Side-chain substitutions in a minibinder against a bacterial DUF4258 domain-containing protein

The binder covered a surface of the bacterial DUF4258 domain-containing protein formed mainly by β-strands, where aliphatic and aromatic side chains lay among charged residues and adjoining loops. All complexes described here were modeled, and the binding outcomes were predicted from them rather than measured.

Target sequence: MADQRRIYKIDPILVNGRTILQVVIDPHYEIKHRSVINDALILSLVGHLNGRRELPDARLGRYAYFATLIEHEGKQYRLIWLLEDQAIYIGVVNAYRDKRKRS

Starting binder sequence (74 residues): GLTEEDVRRLVRELFGDRADEITVVVEPRPASADNATLYLLQFYRRGQEVGRLALYDDPDYDVASYWFIPLEER

In silico complex, binder last:
Amino acid sequence: MADQRRIYKIDPILVNGRTILQVVIDPHYEIKHRSVINDALILSLVGHLNGRRELPDARLGRYAYFATLIEHEGKQYRLIWLLEDQAIYIGVVNAYRDKRKRS
Amino acid sequence: GLTEEDVRRLVRELFGDRADEITVVVEPRPASADNATLYLLQFYRRGQEVGRLALYDDPDYDVASYWFIPLEER
């Protein structure tokens, strides 16, 4: 019933000019995407953000929210993620297989 | 989209017995994916903000997901 976020320490990556040392994964993806998505895949997708500067879809308070299309091992995924101001983690809201073409 | 019924159900999920005391402000924004909407929600109890939530709704993939941030009162 109560959802607990899982915390993973990672090798440092640079995202939007900020050094990230942790990934925090919300388990909500498991409700509908468990057969395709798991934490290990999500961590790999987050690794693809290394060196990127992304524009947020929105800000709410100290949080910026992003939706990024990532190709990984020949498949395309959408990662829904967030940054909290001055924090050392990326929060993962959701991830799912996304076959839509980038323009 | 996110309906009033959807919002009421979400509030009961997040706040349980206190759901009747919660006022919600909803701000829809276009999202990066085609046809997707990012809903920004702020929750208030007795005029004080007690939580925040961004809900990403991608109907082409039957995806609705959110990250709830309770605000501590200290």

Each step made one or two substitutions in the current lead, meaning the best binder up to that point. Substituted positions always belong to the binder.

1. L to S at position 38 was evaluated with W to I at position 67. L38, on the binder's second strand, had rested against target D57 and A58, while W67, on its fourth, had contacted target R5, V24, D26, L82, G91, V92 and V93. This binder was predicted to bind far more weakly than the starting design. It could not be placed reliably on the target. Loss of nonpolar bulk at either site was a plausible cause.

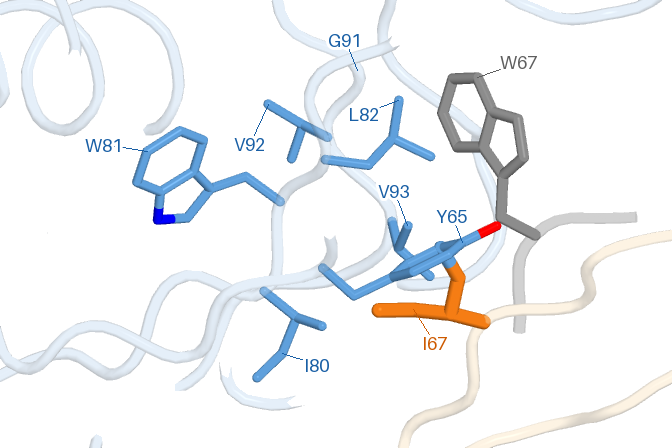
W to I at position 67, with the old side chain in gray, the new one in orange and target residues, including I80, L82 and V93, in blue. Here and below, any dashes link polar atoms that lie close in one sampled model; the text counts only contacts that most of the models share.

2. L to F at position 40 was paired with Y to N at position 66. Second-strand L40 had touched target A58 and L60, and fourth-strand Y66 had lain against target H28 and hydrogen-bonded to it. Following these substitutions, predicted binding was much weaker. No dependable complex emerged, so crowding by phenylalanine and loss of the tyrosine ring both remained possible explanations.

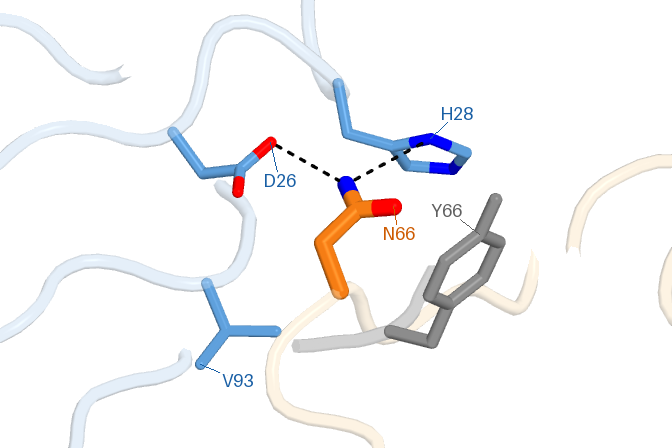
Y to N at position 66, beside target D26, H28 and V93.

3. Y to E at position 61 replaced a loop residue that had leaned on target Y96, D98 and R100, with hydrogen bonds to D98 and the backbone of K99 and R100. The binder with this substitution was a weaker predicted hit than the current lead. Its placement was uncertain, but glutamate probably sacrificed ring packing while bringing negative charge toward target D98.

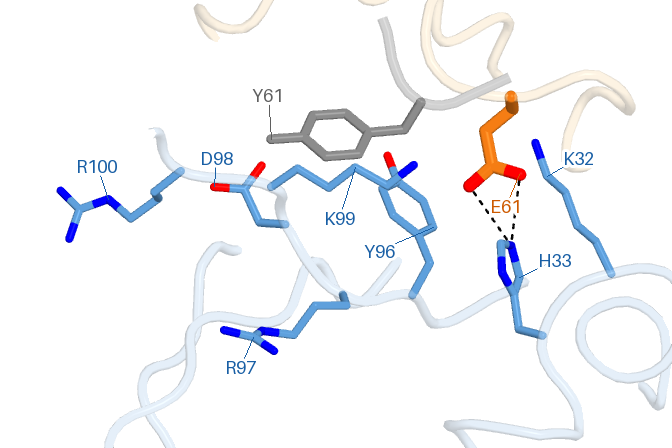
Y to E at position 61, with target residues including Y96, D98, K99 and R100.

4. L to E at position 53 and D to N at position 58 altered the third strand. L53 had only grazed target L60. D58, though near the like-charged target D98, had formed a salt bridge with target R100 and a hydrogen bond with target Y96. Against the target, the pair made for a far worse binder in the prediction. The binding geometry was unresolved. Neutralizing D58 may have cost the salt bridge, or a charge at position 53 may have disturbed the binder's fold.

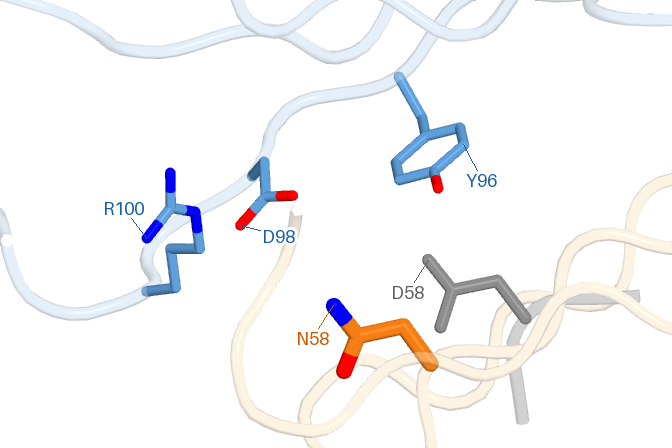
D to N at position 58, near target Y96, D98 and R100.

5. D to P at position 34 changed a loop residue whose backbone had hydrogen-bonded to target R100. The binder bearing proline was predicted to outperform the current lead and replaced it. P34 kept that bond and also packed against R100. Binder S32 gained a hydrogen bond to the backbone of target A67, while binder Y66 lost one to target H28. Proline restricts backbone motion, so it may have steadied the loop while offering the arginine a nonpolar surface.

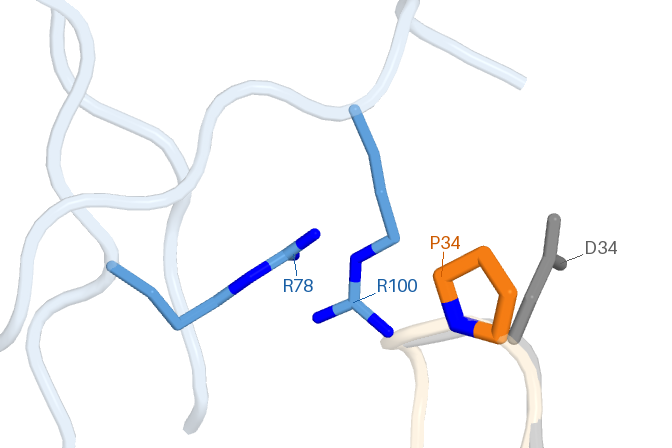
D to P at position 34, with target R78 and R100.

6. L to Y at position 41 enlarged a second-strand residue that had scarcely reached target L60. The computed call was no real difference, and leucine stayed. Tyrosine made the same marginal contact, suggesting that its ring added little to the interface.

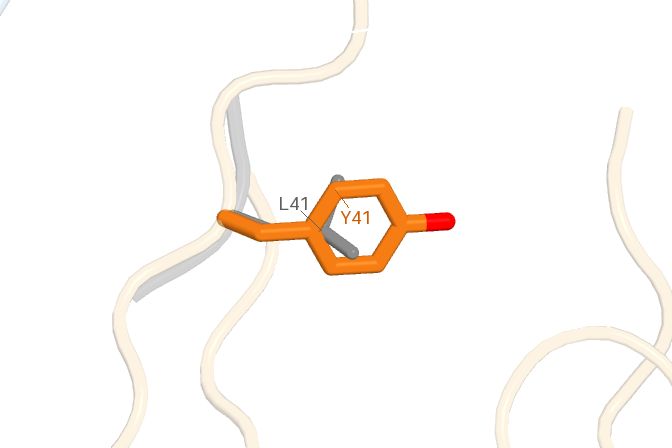
L to Y at position 41, with no target residue close enough to be drawn.

7. F to E at position 68 and I to V at position 69 were evaluated together on the fourth strand. F68 had hydrogen-bonded through its backbone to target R5, and I69 had touched target Y63. This binder was predicted to bind more strongly and became the current lead. Both contacts persisted, and binder W67 reached target Y63, although binder S32 lost its bond to target A67 and binder Q42 its packing with target L60. Glutamate might have complemented the charge of R5, but neither substitution was tested alone.

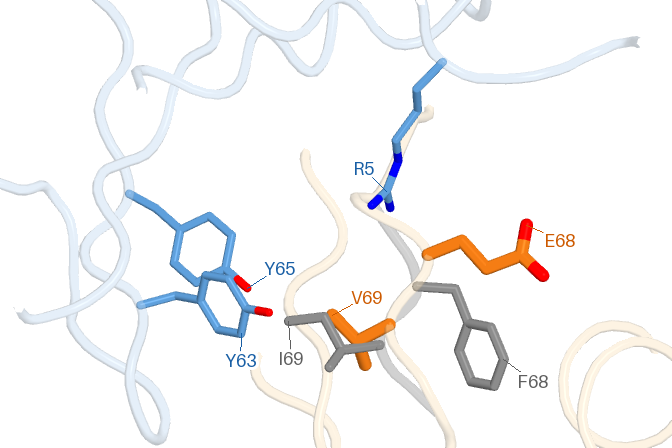
F to E at position 68 and I to V at position 69, with target R5, Y63 and Y65.

8. Y to T at position 66 accompanied E to D at position 73. The backbone of Y66 had hydrogen-bonded to target H28, whereas loop residue E73 had no lasting target contact. Following the substitutions, the binder was expected to bind more weakly. T66 only brushed target D26, H28 and V93, and D73 remained unengaged. Binder P70 met target Y63, but binder W67 lost target V24 and binder E68 its bond to target R5, suggesting that the fourth strand had shifted.

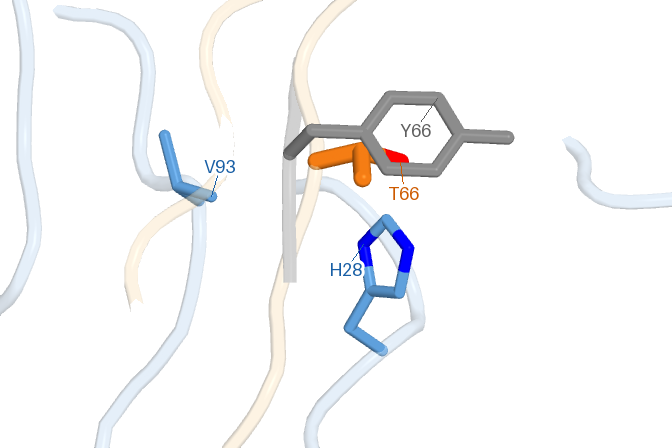
Y to T at position 66, beside target H28 and V93.

9. L to D at position 38 was combined with D to E at position 58. L38 had contacted target D57, A58 and Y65, and D58 had engaged target Y96 and R100. The binder with both was a far weaker predicted hit than the current lead. Modeling gave no trustworthy arrangement. Aspartate may have been repelled by target D57, and the longer glutamate may have misaligned the polar contacts at position 58.

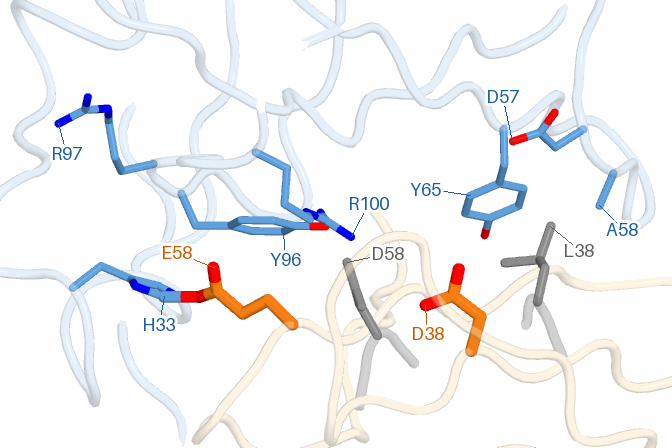
L to D at position 38 and D to E at position 58, with target residues including D57, Y65, Y96 and R100.

10. L to M at position 41 came with E to F at position 68, which restored the starting phenylalanine. L41 had skimmed target L60, and the E68 backbone had bonded to target R5. Against the target, these substitutions made for a better predicted binder, and both were carried forward. Their own contacts were unchanged. Binder S32 and Q42 regained target A67 and L60, respectively, and binder L40 reached target Y65, while binder L38 and W67 lost some packing. These mixed shifts did not clearly explain the gain.

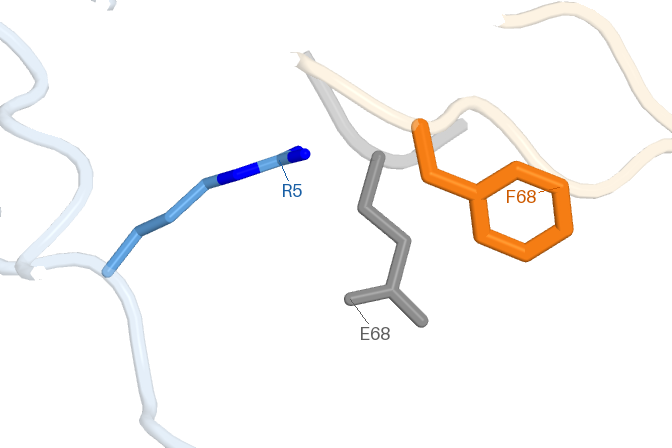
E to F at position 68, next to target R5.

11. R to N at position 29 was made with V to T at position 69. First-strand R29 had rested on target A58, and V69 on target Y63. The binder bearing both was predicted to perform like the current lead, which was retained. Each new residue kept its predecessor's partner, which may explain the tolerance, although binder L40 lost contact with target A58.

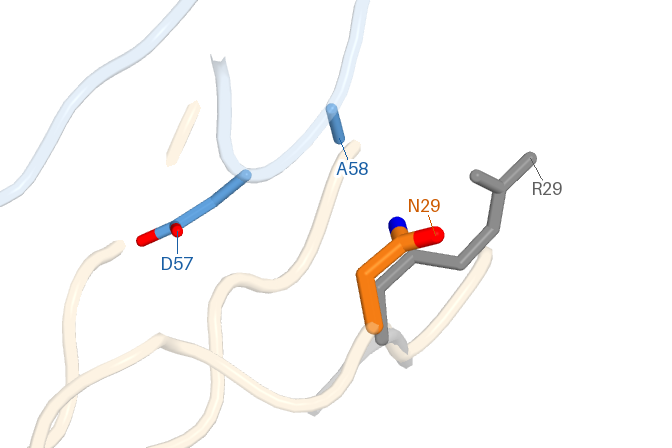
R to N at position 29, near target D57 and A58.

12. S to N at position 65 and W to E at position 67 changed the fourth strand. S65 had touched target H28 and hydrogen-bonded to target N94, and W67 had covered the patch around target V24, L82 and V93. The computed call was far worse. No reliable bound structure was obtained. A carboxylate would probably be unfavorable on this largely nonpolar patch beside target D26, though asparagine may also have contributed.

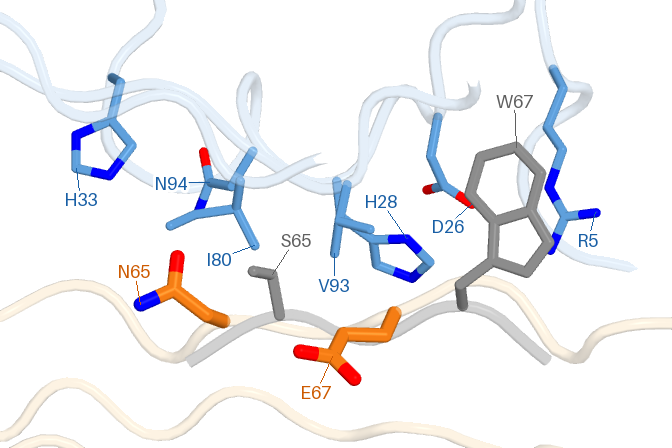
S to N at position 65 and W to E at position 67, laid onto the earlier design's pose, with target residues including D26, H28, V93 and N94.

13. L to F at position 38 was evaluated with Y to V at position 66. L38 had lain against target Y65, and binder Y66 against target H28. This binder was predicted to bind more weakly than the current lead. F38 spread across target D57, A58, Y65, F66, A67 and I80, but V66 made only glancing contacts and binder S32 lost its bond to target A67. The broader packing apparently did not offset these losses, or itself strained the fit.

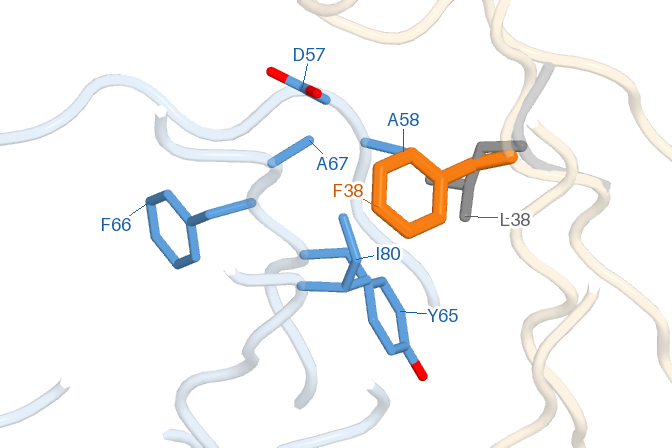
L to F at position 38, among target D57, A58, Y65, F66, A67 and I80.

14. L to F at position 53 was paired with Y to M at position 61. L53 had just reached target L60, while Y61 had contacted target Y96, D98 and R100 and bonded to the backbone of target K99 and R100. Following these substitutions, modeled binding was far weaker. M61 preserved the packing without the hydrogen bonds, F53 made no stable target contact, and binder Y56 disengaged from target Y96. Packing alone may have been insufficient at position 61, although an effect of F53 could not be excluded.

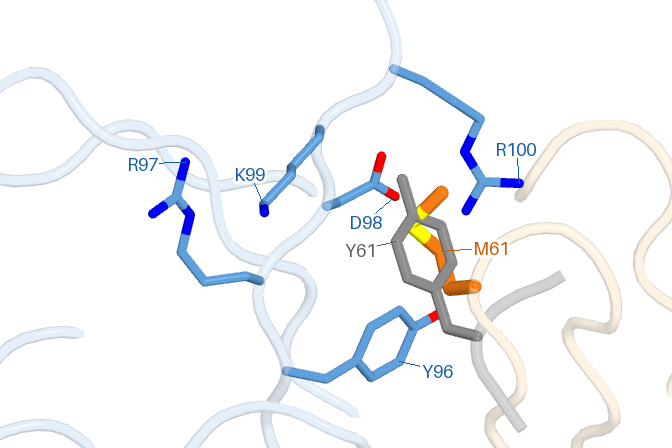
Y to M at position 61, alongside target Y96 through R100.

15. P to W at position 34 replaced the proline that had met target R100 through both packing and a backbone hydrogen bond. The binder with tryptophan was a weaker predicted hit than the current lead. W34 still touched R100 but lacked the bond, and binder A33 lost target R78. Loop shape therefore seemed more important here than side-chain area.

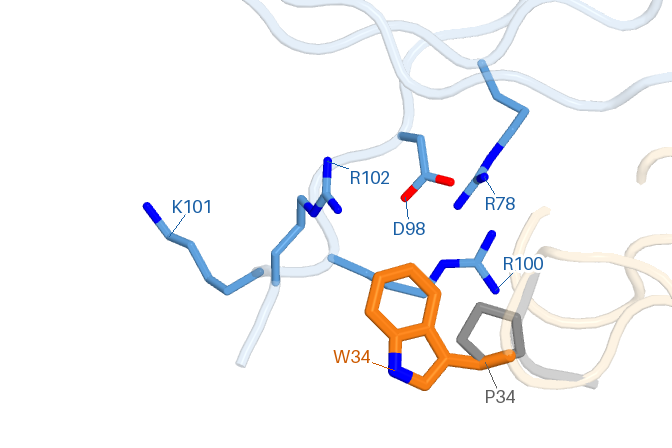
P to W at position 34, with target residues including R78, D98 and R100.

16. Y to E at position 61 was repeated, now in the current lead, where the tyrosine had lain along target Y96, D98 and R100 and bonded to the target backbone. Against the target, it made for a much worse predicted binder. E61 touched target Y96 and hydrogen-bonded to target H33, but the bonds to target K99 and R100 disappeared. Binder Y56 lost target Y96, and binder D60 approached the like-charged target D98. As in step 14, removing the tyrosine appeared to unsettle neighboring contacts.

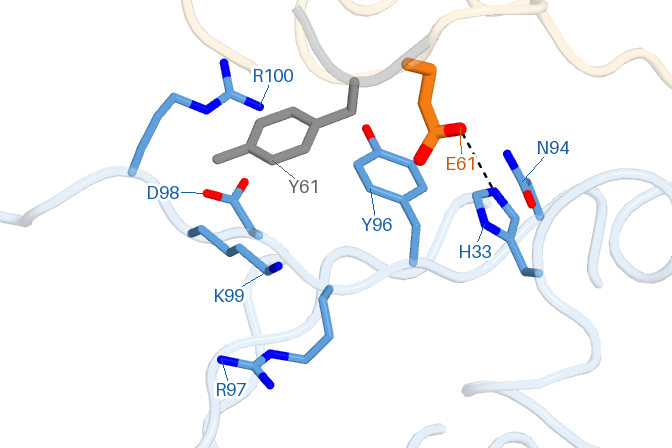
Y to E at position 61, with target residues including H33, Y96, D98 and R100.

17. Q to R at position 42 changed a second-strand residue that had rested on target L60. The binder bearing arginine outperformed the current lead in the prediction and took its place. R42 kept that contact, while binder L40 lost target Y65. Arginine's long aliphatic stem may have suited the leucine, but no new salt bridge appeared and the contacts left the gain unexplained.

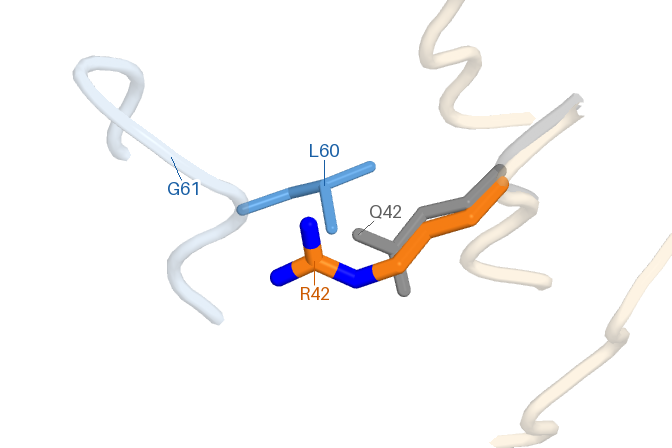
Q to R at position 42, beside target L60 and G61.

18. Y to F at position 56 removed the hydroxyl from a third-strand residue that had contacted target A67, I80 and Y96 and hydrogen-bonded to Y96. The computed call was essentially no difference, and tyrosine was kept. F56 retained the packing without that bond, and binder S32 lost its bond to target A67. The ring thus seemed to matter more than its hydroxyl.

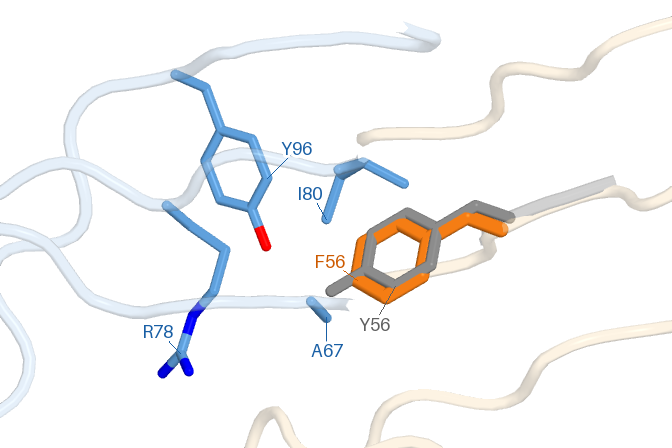
Y to F at position 56, among target A67, R78, I80 and Y96.

19. L to A at position 38 was evaluated with W to Y at position 67. L38 had by then only grazed target D57, A58 and Y65, whereas W67 had retained its broad footprint. This binder was predicted to bind far more weakly than the current lead. A38 hardly reached target A58, and Y67 kept target D26 and L82 but lost R5, V24, G91, V92 and V93. The smaller ring probably could not span the patch, although the two substitutions were not separated.

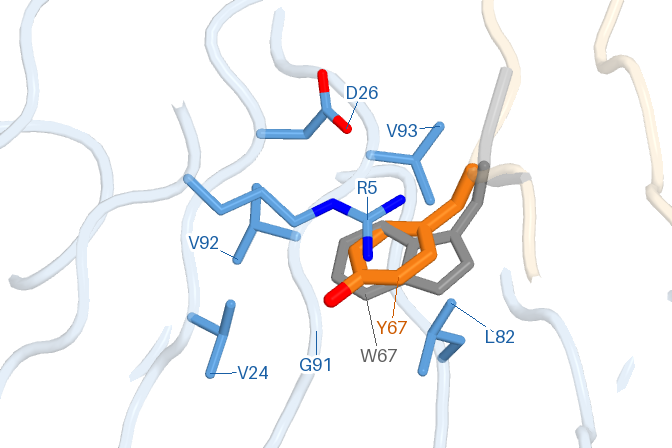
W to Y at position 67, with target R5, V24, D26, L82 and G91 through V93.

The best design overall came from step 17. It had a confidently modeled interface and was predicted to bind far better than the start. It carried D to P at position 34, L to M at position 41, Q to R at position 42 and I to V at position 69.

Final binder sequence: GLTEEDVRRLVRELFGDRADEITVVVEPRPASAPNATLYLMRFYRRGQEVGRLALYDDPDYDVASYWFVPLEER

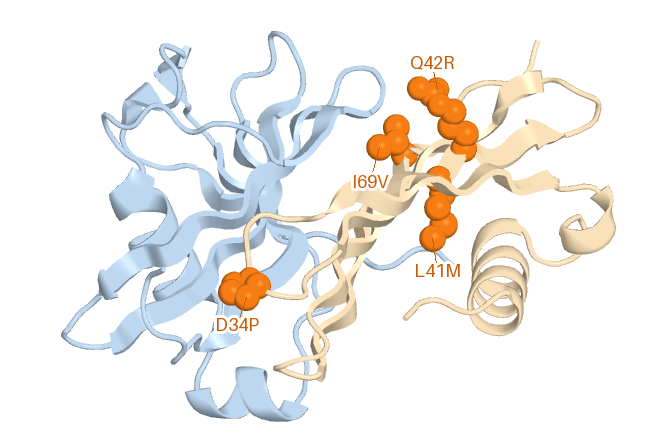
The whole final complex, with the target in pale blue, the binder in pale orange and side chains that differ from the start as orange spheres.

The predictions favored a binder with two aromatic anchors: tryptophan at position 67 across target V24, L82 and G91 through V93, and tyrosine at position 61, combining packing on target Y96 with hydrogen bonds to the adjoining loop. They also favored aspartate at position 58 facing target R100, tyrosine at 66 against target H28 and leucine at 38. The evidence for positions 38, 58, 66 and 67 came entirely from paired substitutions. Single substitutions supported tyrosine at 61, proline at 34, arginine at 42 and either tyrosine or phenylalanine at 56, while positions 29, 41, 68 and 69 accepted some variation. The predictions disfavored shrinking the aromatic side chains at 61, 66 and 67, adding bulk at 34, and placing acidic residues at 38, 61 or 67, near the target's own D57, D98 and D26.